Researcher: The target is a DUF1697 domain-containing protein: MKSYIALLRGINISGKNKIIMSELKASFVELGYSEVSTYLNSGNVVFLSDVDDSKVISNTIRLMIKKQFELEIPVFIISQEELKDILNNAPNWWGDNNKEIYDNLIFMFPDLSYGEFYDEVGNPKEEYEKVYHYKNAIFWSFSRKDYKKTNWWSKTASSNVSDKITIRTANTVRKIVGMR

The starting nanobody, numbered sequentially along the chain, is: QVQLVESGGGPVEAGGSLRLSCAASGRDFSSYTFAWFRQAPGKEREFLSVLRPGSGSPSIADSVKGRFTMSRDPAKITVYLQMNGLKPEDTAVYYCAAVKRKILHEPDSTEVYFDWGQGTQVTVSS

In silico complex, binder last:
Amino acid sequence: MKSYIALLRGINISGKNKIIMSELKASFVELGYSEVSTYLNSGNVVFLSDVDDSKVISNTIRLMIKKQFELEIPVFIISQEELKDILNNAPNWWGDNNKEIYDNLIFMFPDLSYGEFYDEVGNPKEEYEKVYHYKNAIFWSFSRKDYKKTNWWSKTASSNVSDKITIRTANTVRKIVGMR
Amino acid sequence: QVQLVESGGGPVEAGGSLRLSCAASGRDFSSYTFAWFRQAPGKEREFLSVLRPGSGSPSIADSVKGRFTMSRDPAKITVYLQMNGLKPEDTAVYYCAAVKRKILHEPDSTEVYFDWGQGTQVTVSS
């Protein structure tokens, strides 16, 4: 069995995609996953799977959500080992638990390349924000006071690629990577 | 940036109701996502609800679903938390939070909200 993390995109957002976390957890168990844990209501699920194929796992969960919750929810799947590798490659400016800094990790769904993402959102404003691309993830940080001066604050929320990414804070990813 | 001031807290008997207000000031009220959190003594801040721009329907945390709801009034530039069926475990400082962003990936994380009120105390007696 291998440890996986599911990041659901866009659940429990105001007026849309309501999912009760206890029901979601029970549905994962019914699919045959074990040691299922959820973190927050934003759809962070840690579990064990006998299937070692993130695309198969993602499709299985997406279809279950469609059947049981009647929702079309993008599901990002990453193994715990892959997330640990990504975090071990964090740039030295990321994740220092500084309250003045907003540290993010952007996950790109499999149908989005970094080149496509970059073409759509454009250059970060280097004076105000820092980015570092590693595999299917992008480290992104800026001073909270300067959020309006960044380019990526607005572009990650309103660009044509916003539906093809999911974003978590450094604190969230450190929590979920350590939940096993 | 928006300034937030909560009011309407106070003592209440178990089973009672309160409506908290969050008066917002600043520009672009209609562009902000608002959320309510609470913090009981010795505990972390707990997510209660979020309301996005242009939505009339909030997302409510499972722990208070059916008892709490959230709304905004653009004319009064105010956000509300309606709390019914109050219990002693609802005793906490209640915070209004905001961020000028329509789409949030972690609406229940305190880190995604950049503007916070100072809080209003709710005390529920048995």
């Amino acid at each position: 069995m291998k440890s996986y993390i599911a990041l659901l995109r866009g659940i429990n957002i105001s007026g849309k995609n309501k999912i009760i976390m206890s029901e979601l957890k029970a549905s994962f168990v019914e699919l045959g996953y074990s040691e299922v844990s959820t973190y927050l209501n934003s759809g962070n699920v840690v579990f064990l799977s006998d299937v070692d194929d993130s695309k198969v796992i993602s499709n299985t969960i997406r279809l279950m959500i469609k059947k049981q919750f009647e929702l079309e929810i993008p599901v990002f799947i990453i193994s715990q080992e892959e997330l640990k590798d990504i975090l071990n490659n964090a740039p030295n400016w990321w994740g220092d638990n500084n309250k003045e800094i907003y540290d993010n990790l952007i996950f790109m769904f499999p149908d989005l390349s970094y080149g496509e993402f970059y073409d759509e959102v454009g250059n970060p404003k280097e004076e105000y924000e820092k980015v570092y691309h590693y595999k299917n993830a992008i480290f992104w940080s800026f001073s909270r006071k300067d959020y309006k001066k960044t380019n990526w604050w607005s572009k990650t929320a309103s660009s044509n690629v916003s539906d093809k990414i999911t974003i978590r804070t450094a604190n969230t990813v450190r929590k979920i990577v350590g939940m096993r | 940036q928006v300034q937030l001031v909560e009011s309407g807290g106070g003592p209440v008997e178990a089973g009672g109701s309160l409506r908290l207000s969050c008066a917002a000031s600043g520009r672009d009220f209609s562009s902000y996502t608002f959320a309510w959190f609470r913090q009981a003594p010795g505990k972390e801040r707990e997510f209660l609800s979020v309301l996005r721009p242009g939505s009339g329907s909030p997302s409510i945390a499972d722990s208070v679903k059916g008892r709490f709801t959230m709304s905004r009034d653009p004319a009064k530039i105010t956000v509300y938390l309606q709390m019914n069926g109050l219990k002693p475990e609802d005793t906490a400082v209640y915070y209004c939070a905001a961020v000028k962003r329509k789409i949030l990936h972690e609406p229940d994380s305190t880190e995604v909200y950049f503007d916070w009120g100072q809080g209003t105390q709710v005390t529920v007696s048995s």

Modeller: All structures and outcomes here are computed predictions, with nothing measured experimentally.

Researcher: In the binder's CDR2, Val50 grazes the target's Asn12 and Ser14, while Ser57 hydrogen-bonds through its backbone to Ser14 and Gly15. Weaker or stronger: the binder with V50M and S57V?

Modeller: Neither, by prediction, so the starting design remains the incumbent. Met50 rests against the target's Ile13 and Ser14, and Val57 against Gly15, but the backbone bonds disappear. Added packing may offset lost hydrogen bonding.

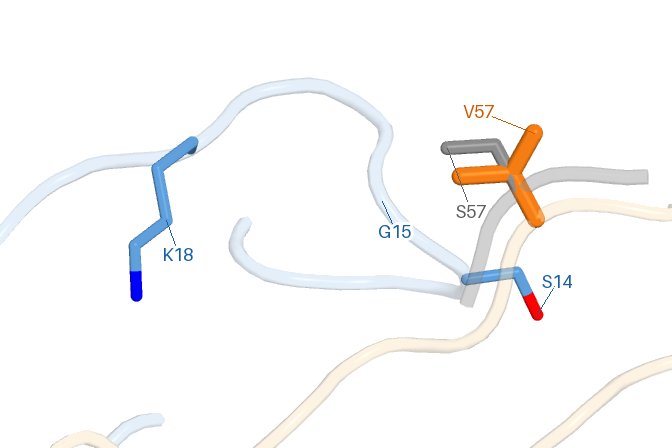
S57V near the target's Ser14 and Gly15, with the old side chain gray, the new one orange and target residues blue. The close-ups each come from a single predicted structure, whose polar contacts are dashed; some don't hold up in repeat predictions, and the text doesn't count them.

Researcher: His105 in CDR3 contacts the target's Arg9, Thr166 and Ile167, hydrogen-bonding to Ile167's backbone. Does H105M, with S57T, make the binder stickier?

Modeller: No, about equally sticky in the prediction; neither is kept. Thr57 preserves serine's backbone bonds and adds packing against the target's Gly15. Met105 lies against Arg9 and Gly10, giving up the Ile167 bond, apparently at little net cost.

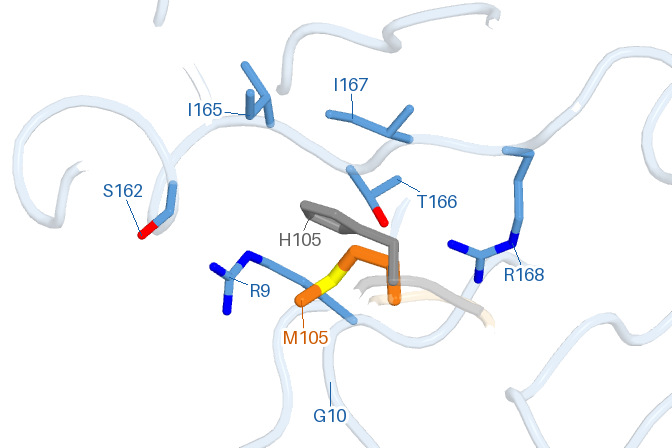
H105M near the target's Arg9, Gly10, Thr166 and Ile167.

Researcher: In CDR2, Pro58's backbone bonds to the target's Lys18, and Ser59 bonds to Asn12's backbone. Would P58N and S59D hurt binding?

Modeller: Yes, they're predicted to hurt. Asp59 bonds to the target backbone from Ile13 to Gly15, but Asn58 loses Lys18, and the binder's Arg52 and Ser57 lose their backbone bonds. The new bonds probably don't repay those losses.

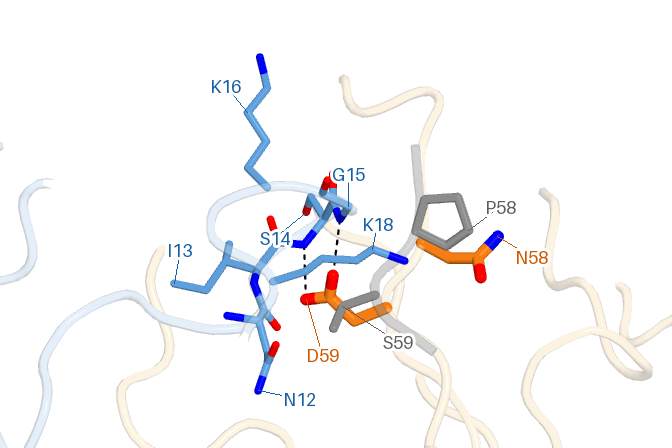
S59D and P58N beside the target's Asn12, Ile13, Ser14, Gly15 and Lys18.

Researcher: Arg52 in CDR2 touches the target's Ser14 and bonds to it through the backbone. Pro107 in CDR3 only brushes Asn12, Ile13 and Ser42. Weaker or stronger with R52E and P107F?

Modeller: Stronger, as modelled, making this the incumbent. Glu52 contacts the target's Ile13 and hydrogen-bonds to Ser14. Phe107 nestles against Asn12, Ile13, Asn41 and Ser42, and the binder's Ser59 gains bonds to the backbone of Ser14 and Gly15. A closer fit to this loop may explain it, though neither mutation is isolated.

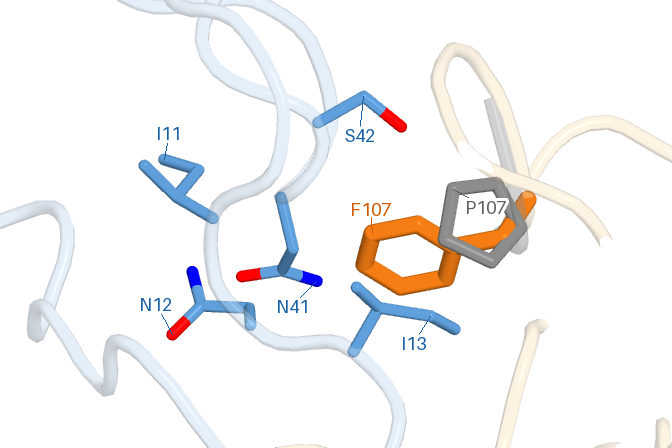
P107F among the target's Asn12, Ile13, Asn41 and Ser42.

Researcher: In CDR3, Asp108 hydrogen-bonds to the target's Asn41 and Ser42, and Glu111 to Thr169 and Asn171. Do D108S and E111I make it stickier?

Modeller: No, it's predicted to be far less sticky, with no reliable binding arrangement. Serine is shorter and isoleucine's side chain cannot hydrogen-bond, so removing the carboxylates plausibly removes polar anchors.

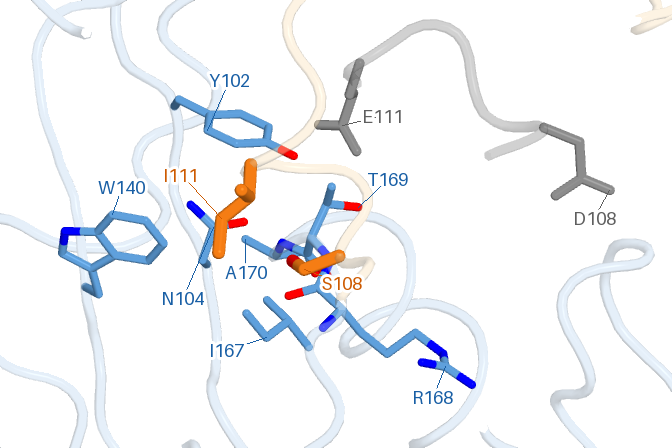
D108S and E111I, overlaid on the earlier design's pose, with the target's Tyr102, Arg168 and Thr169.

Researcher: CDR3's Lys100 lies against the target's Tyr147, close to like-charged Lys148. Glu106 contacts Arg168 and hydrogen-bonds to Thr169 and Thr172. Would K100Y and E106W hurt?

Modeller: Yes, predicted binding weakens. Tyr100 contacts the target's Tyr147 and Lys148, but the binder shifts, and Trp106 sits by Arg9, Ala157 and Ile165 to Ile167. Losing the threonine bonds may outweigh any relief of charge repulsion.

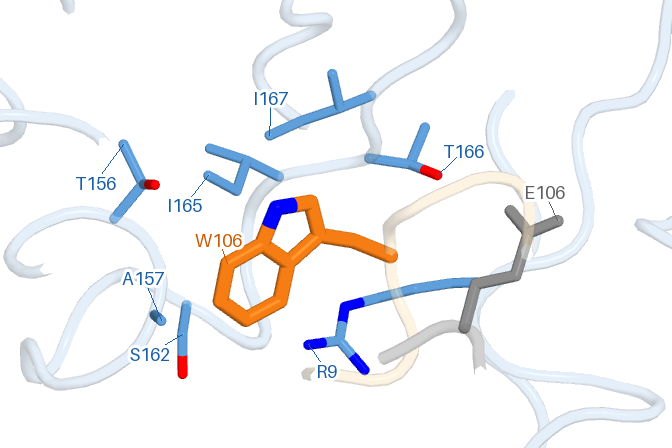
E106W near the target's Arg9, Ala157 and Ile167, with the old binder overlaid on the new pose.

Researcher: Tyr32 in CDR1 just grazes the target's Tyr147. Weaker or stronger with Y32K and K100G?

Modeller: Neither, in the prediction, so the incumbent stays. Lys32 remains peripheral, and Gly100 hardly contacts the target, while the binder's Asp28 gains a salt bridge to the target's Lys148. Lysine at binder position 100 seems dispensable.

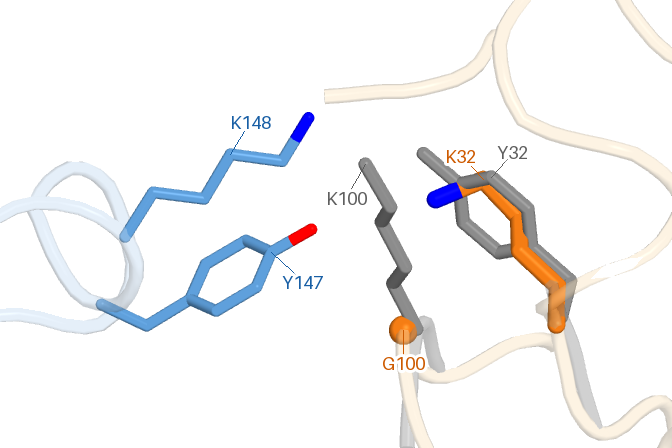
K100G and Y32K beside the target's Tyr147 and Lys148.

Researcher: At the binder's peripheral Tyr32 and threonine-bonding Glu106, do Y32T and E106F make it stickier?

Modeller: No, less sticky, as computed. Thr32 has no lasting contact. Phe106 touches the target's Leu40, Ser42, Arg168, Thr169 and Thr172, but without glutamate's hydrogen bonds. Packing seems a poor substitute at this polar site.

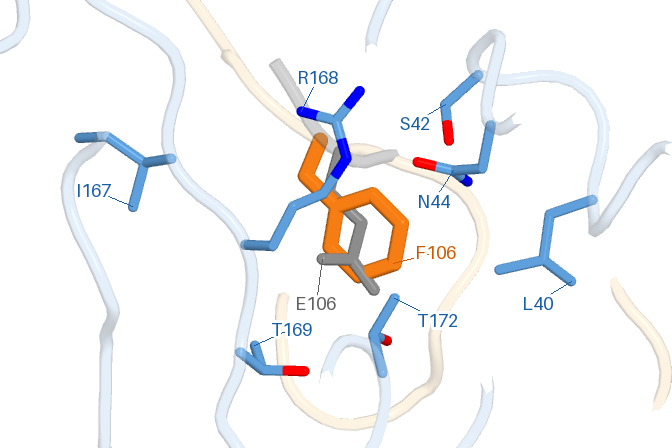
E106F among the target's Leu40, Ser42, Arg168, Thr169 and Thr172.

Researcher: Ser59 now bonds to the target backbone at Asn12, Ser14 and Gly15. Val112 in CDR3 skims the target's Tyr102 and Thr169. Would S59A and V112F hurt?

Modeller: Yes, they're predicted to hurt badly. Ala59 loses those bonds, and Phe112 gains no real contact. The missing hydroxyl is the likelier cause, though the ring's bulk could contribute.

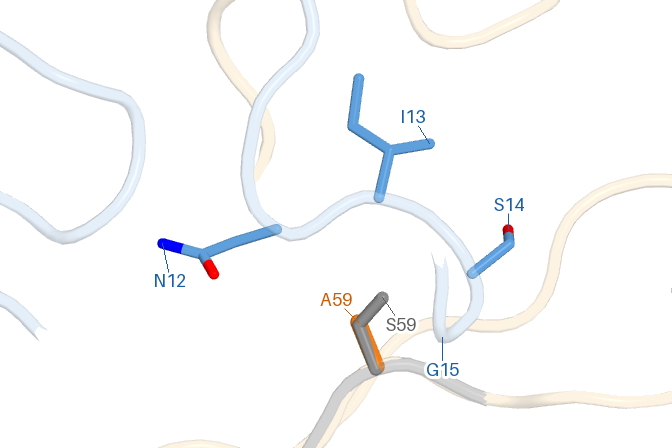
S59A beside the target's Asn12, Ile13, Ser14 and Gly15.

Researcher: Leu104 in CDR3 lightly touches the target's Arg9, Gly10, Ala157 and Ser162. Weaker or stronger with L104D and V112Y?

Modeller: Predicted weaker. Both new residues stay marginal, while the binder's His105, Glu106 and Phe107 lose contacts. CDR3 may be disturbed indirectly; the mutated residues' own contacts don't explain it.

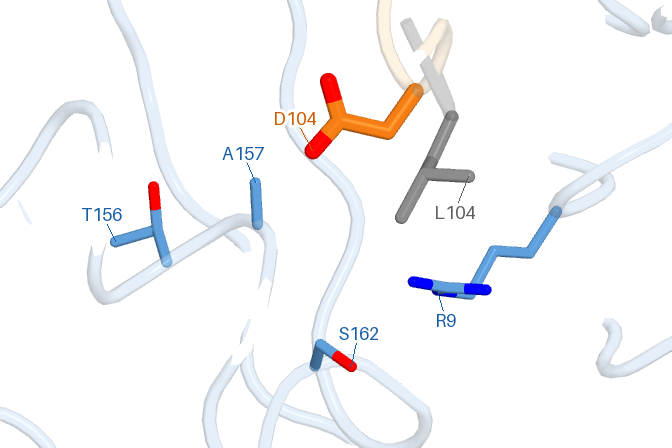
L104D near the target's Arg9, Thr156, Ala157 and Ser162.

Researcher: Phe107 sits between the target's Asn12 and Asn41 loops, and Glu111 bonds to Thr169 and Asn171. Do F107G and E111Y make it stickier?

Modeller: No, far less sticky by prediction, and the binder cannot be placed with confidence. Glycine removes packing and may loosen CDR3, while tyrosine probably cannot reproduce glutamate's bonds. Either could be responsible.

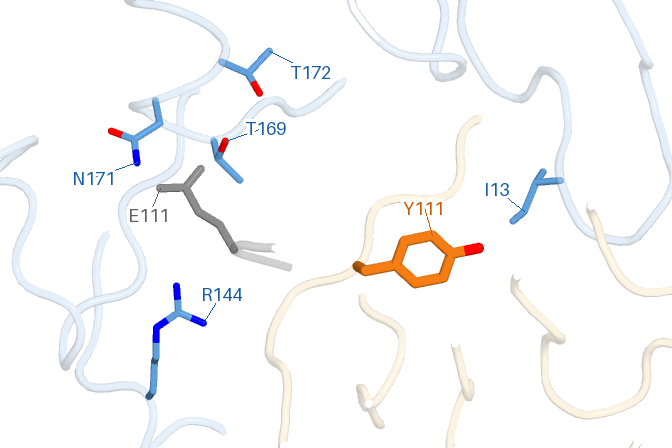
E111Y, overlaid on the earlier design's pose, near the target's Arg144, Thr169 and Asn171.

Researcher: Arg101 in CDR3 leans on the target's Trp153 and bonds to Thr156. Would R101K hurt, together with E106I at the threonine site?

Modeller: Yes, severely in the prediction, with no dependable pose. Lysine keeps the charge, whereas isoleucine loses both charge and side-chain hydrogen bonding. That points toward the binder's Glu106 again, without clearing R101K.

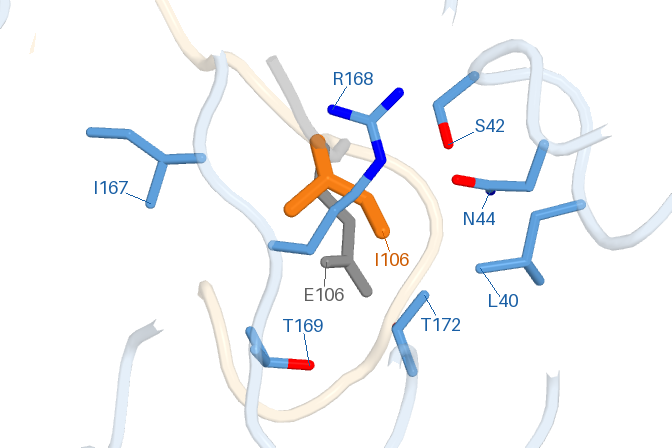
E106I near the target's Arg168, Thr169 and Thr172.

Researcher: At the binder's well-packed Phe107 and marginal Val112, is it weaker or stronger with F107P and V112T?

Modeller: Neither, as modelled, and the incumbent stays. Pro107 retains packing only against the target's Ile13, and Thr112 grazes the target's Tyr102. The binder's Glu52 gains contact with Ser14. The ring looks optional, hinting that R52E mattered in the earlier gain.

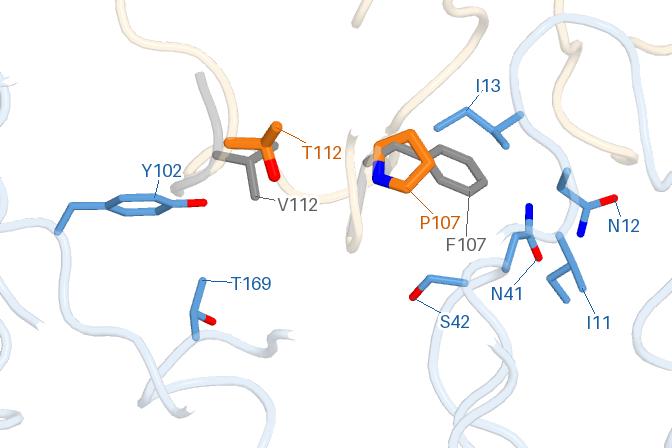
F107P and V112T with the target's Ile13, Asn41, Tyr102 and Thr169.

Researcher: In CDR3, Lys102 has no persistent target contact, and Ile103 only brushes the target's Ile13. Do K102G and I103M make it stickier?

Modeller: Yes, predicted stickier, and this becomes the incumbent. Both new residues merely graze the target, around Ala157. However, the binder's Tyr32 gains a bond to Lys148, and Val99 and Lys100 gain contacts with Tyr147. Glycine's flexibility might let CDR3 settle differently, but the direct contacts explain little.

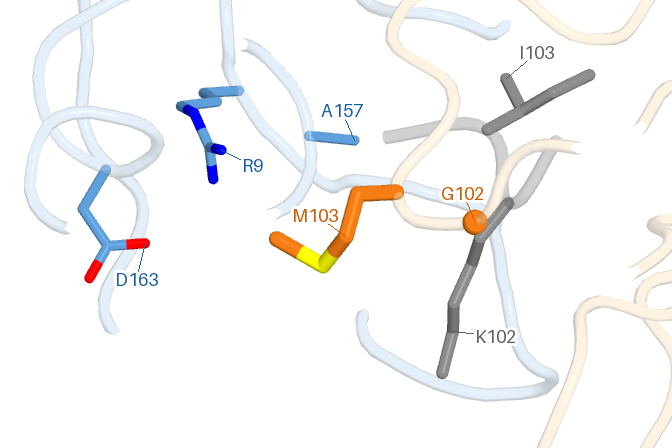
I103M and K102G near the target's Arg9, Ala157 and Asp163.

Researcher: Glu52 touches the target's Ile13 and bonds to Ser14; Asp108 touches Leu40 and bonds to Asn41. Would E52W and D108L hurt?

Modeller: Yes, a large loss is predicted. Trp52 still bonds to the target's Ser14, though the binder's Ser55 loses its hold there. Leu108 lies against Leu40 and Asn41 without hydrogen bonds. Losing aspartate's polar grip is a plausible cause, possibly compounded by tryptophan's bulk.

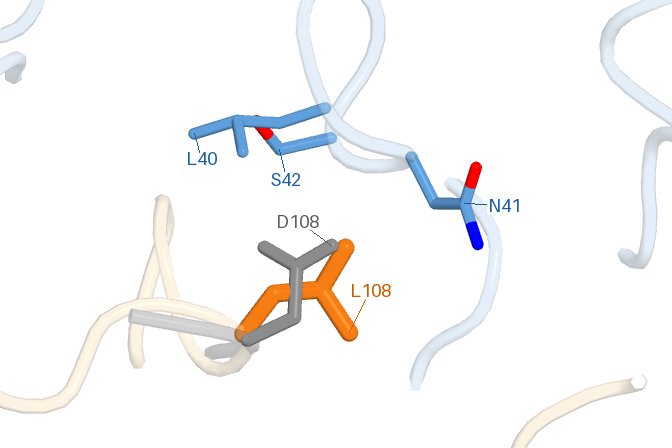
D108L beside the target's Leu40, Asn41 and Ser42.

Researcher: Ser59 still bonds along the target's Asn12 loop, and the binder's Gly102 grazes Ala157. Weaker or stronger with S59N and G102M?

Modeller: Much weaker, by prediction. Asn59 keeps the bond to the target's Asn12 but loses those to Ser14 and Gly15, and the binder's Glu52 loses its Ser14 bond. Met102 adds no real contact. Serine's small size may matter, as may glycine's flexibility.

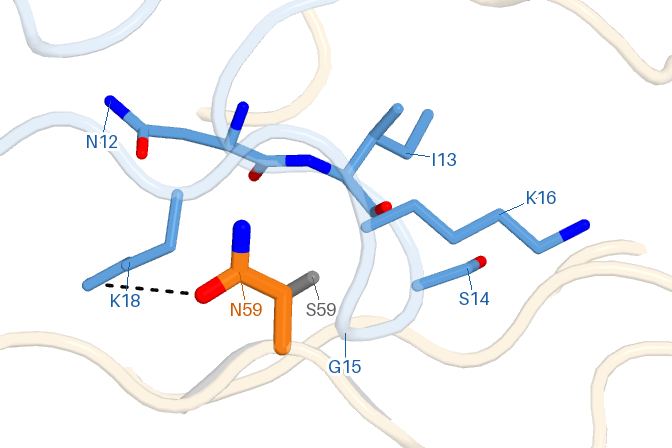
S59N beside the target's Asn12, Ile13, Ser14 and Gly15.

Researcher: Lys100 contacts the target's Tyr147 and Lys148, with backbone bonds to Tyr147 and Trp153. His105 bonds to Thr166 and Ile167's backbone. Do K100W and H105E make it stickier?

Modeller: Yes, it's predicted to be stickier, and both are kept. Trp100 retains the backbone bonds and adds packing against the target's Trp153. Glu105 preserves histidine's bonds and adds a salt bridge to Arg168. The binder's Met103 now contacts Ser162, Ile165 and Ile167, although Arg101 loses Trp153 and Thr156. Aromatic packing and charge pairing could both contribute.

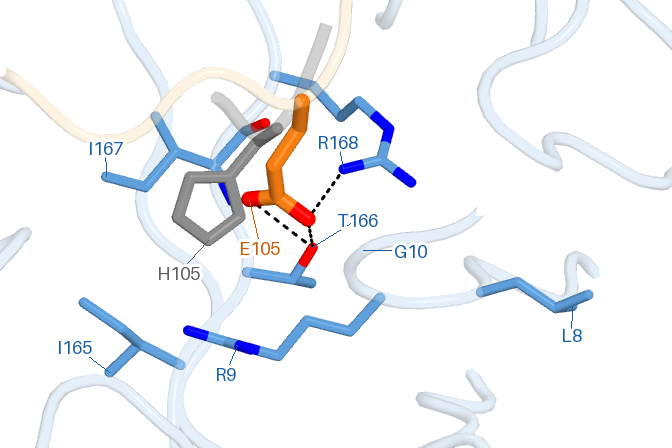
H105E near the target's Thr166, Ile167 and Arg168.

Researcher: Which design comes out best overall?

Modeller: That last one, carrying R52E, K100W, K102G, I103M, H105E and P107F. It is predicted to bind far better than the start, with a confidently modelled interface: QVQLVESGGGPVEAGGSLRLSCAASGRDFSSYTFAWFRQAPGKEREFLSVLEPGSGSPSIADSVKGRFTMSRDPAKITVYLQMNGLKPEDTAVYYCAAVWRGMLEEFDSTEVYFDWGQGTQVTVSS

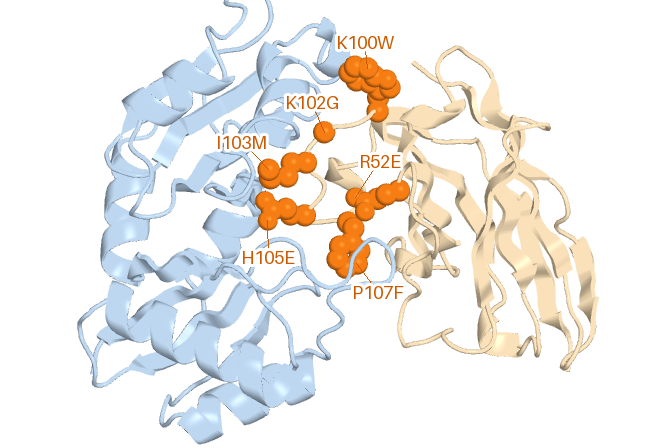
The final complex, with the target pale blue, the binder pale orange and side chains differing from the start as orange spheres.

Researcher: What does this target want from a binder?

Modeller: The predictions favor precise polar contacts flanked by packing, although paired mutations leave individual credit uncertain. On the binder, they favor a small hydroxyl at Ser59 against the target's Asn12 to Gly15 backbone, with Glu52 nearby. In CDR3 they favor carboxylates: Glu106 for the target's Thr169 and Thr172, Asp108 for Asn41, Glu111 for Thr169 and Asn171, and, less strictly, Glu105 for Arg168.

The favored packing comes from the binder's Val99, Trp100 and unchanged Phe114 around the target's Tyr147 and Trp153, and from Met103 by Ile165 and Ile167, next to a flexible Gly102. Binder position 107 seems to accept phenylalanine or proline.

The predictions argue against replacing the binder's Ser59, trading Glu106, Asp108 or Glu111 for hydrophobic side chains, or placing an aromatic ring at position 112.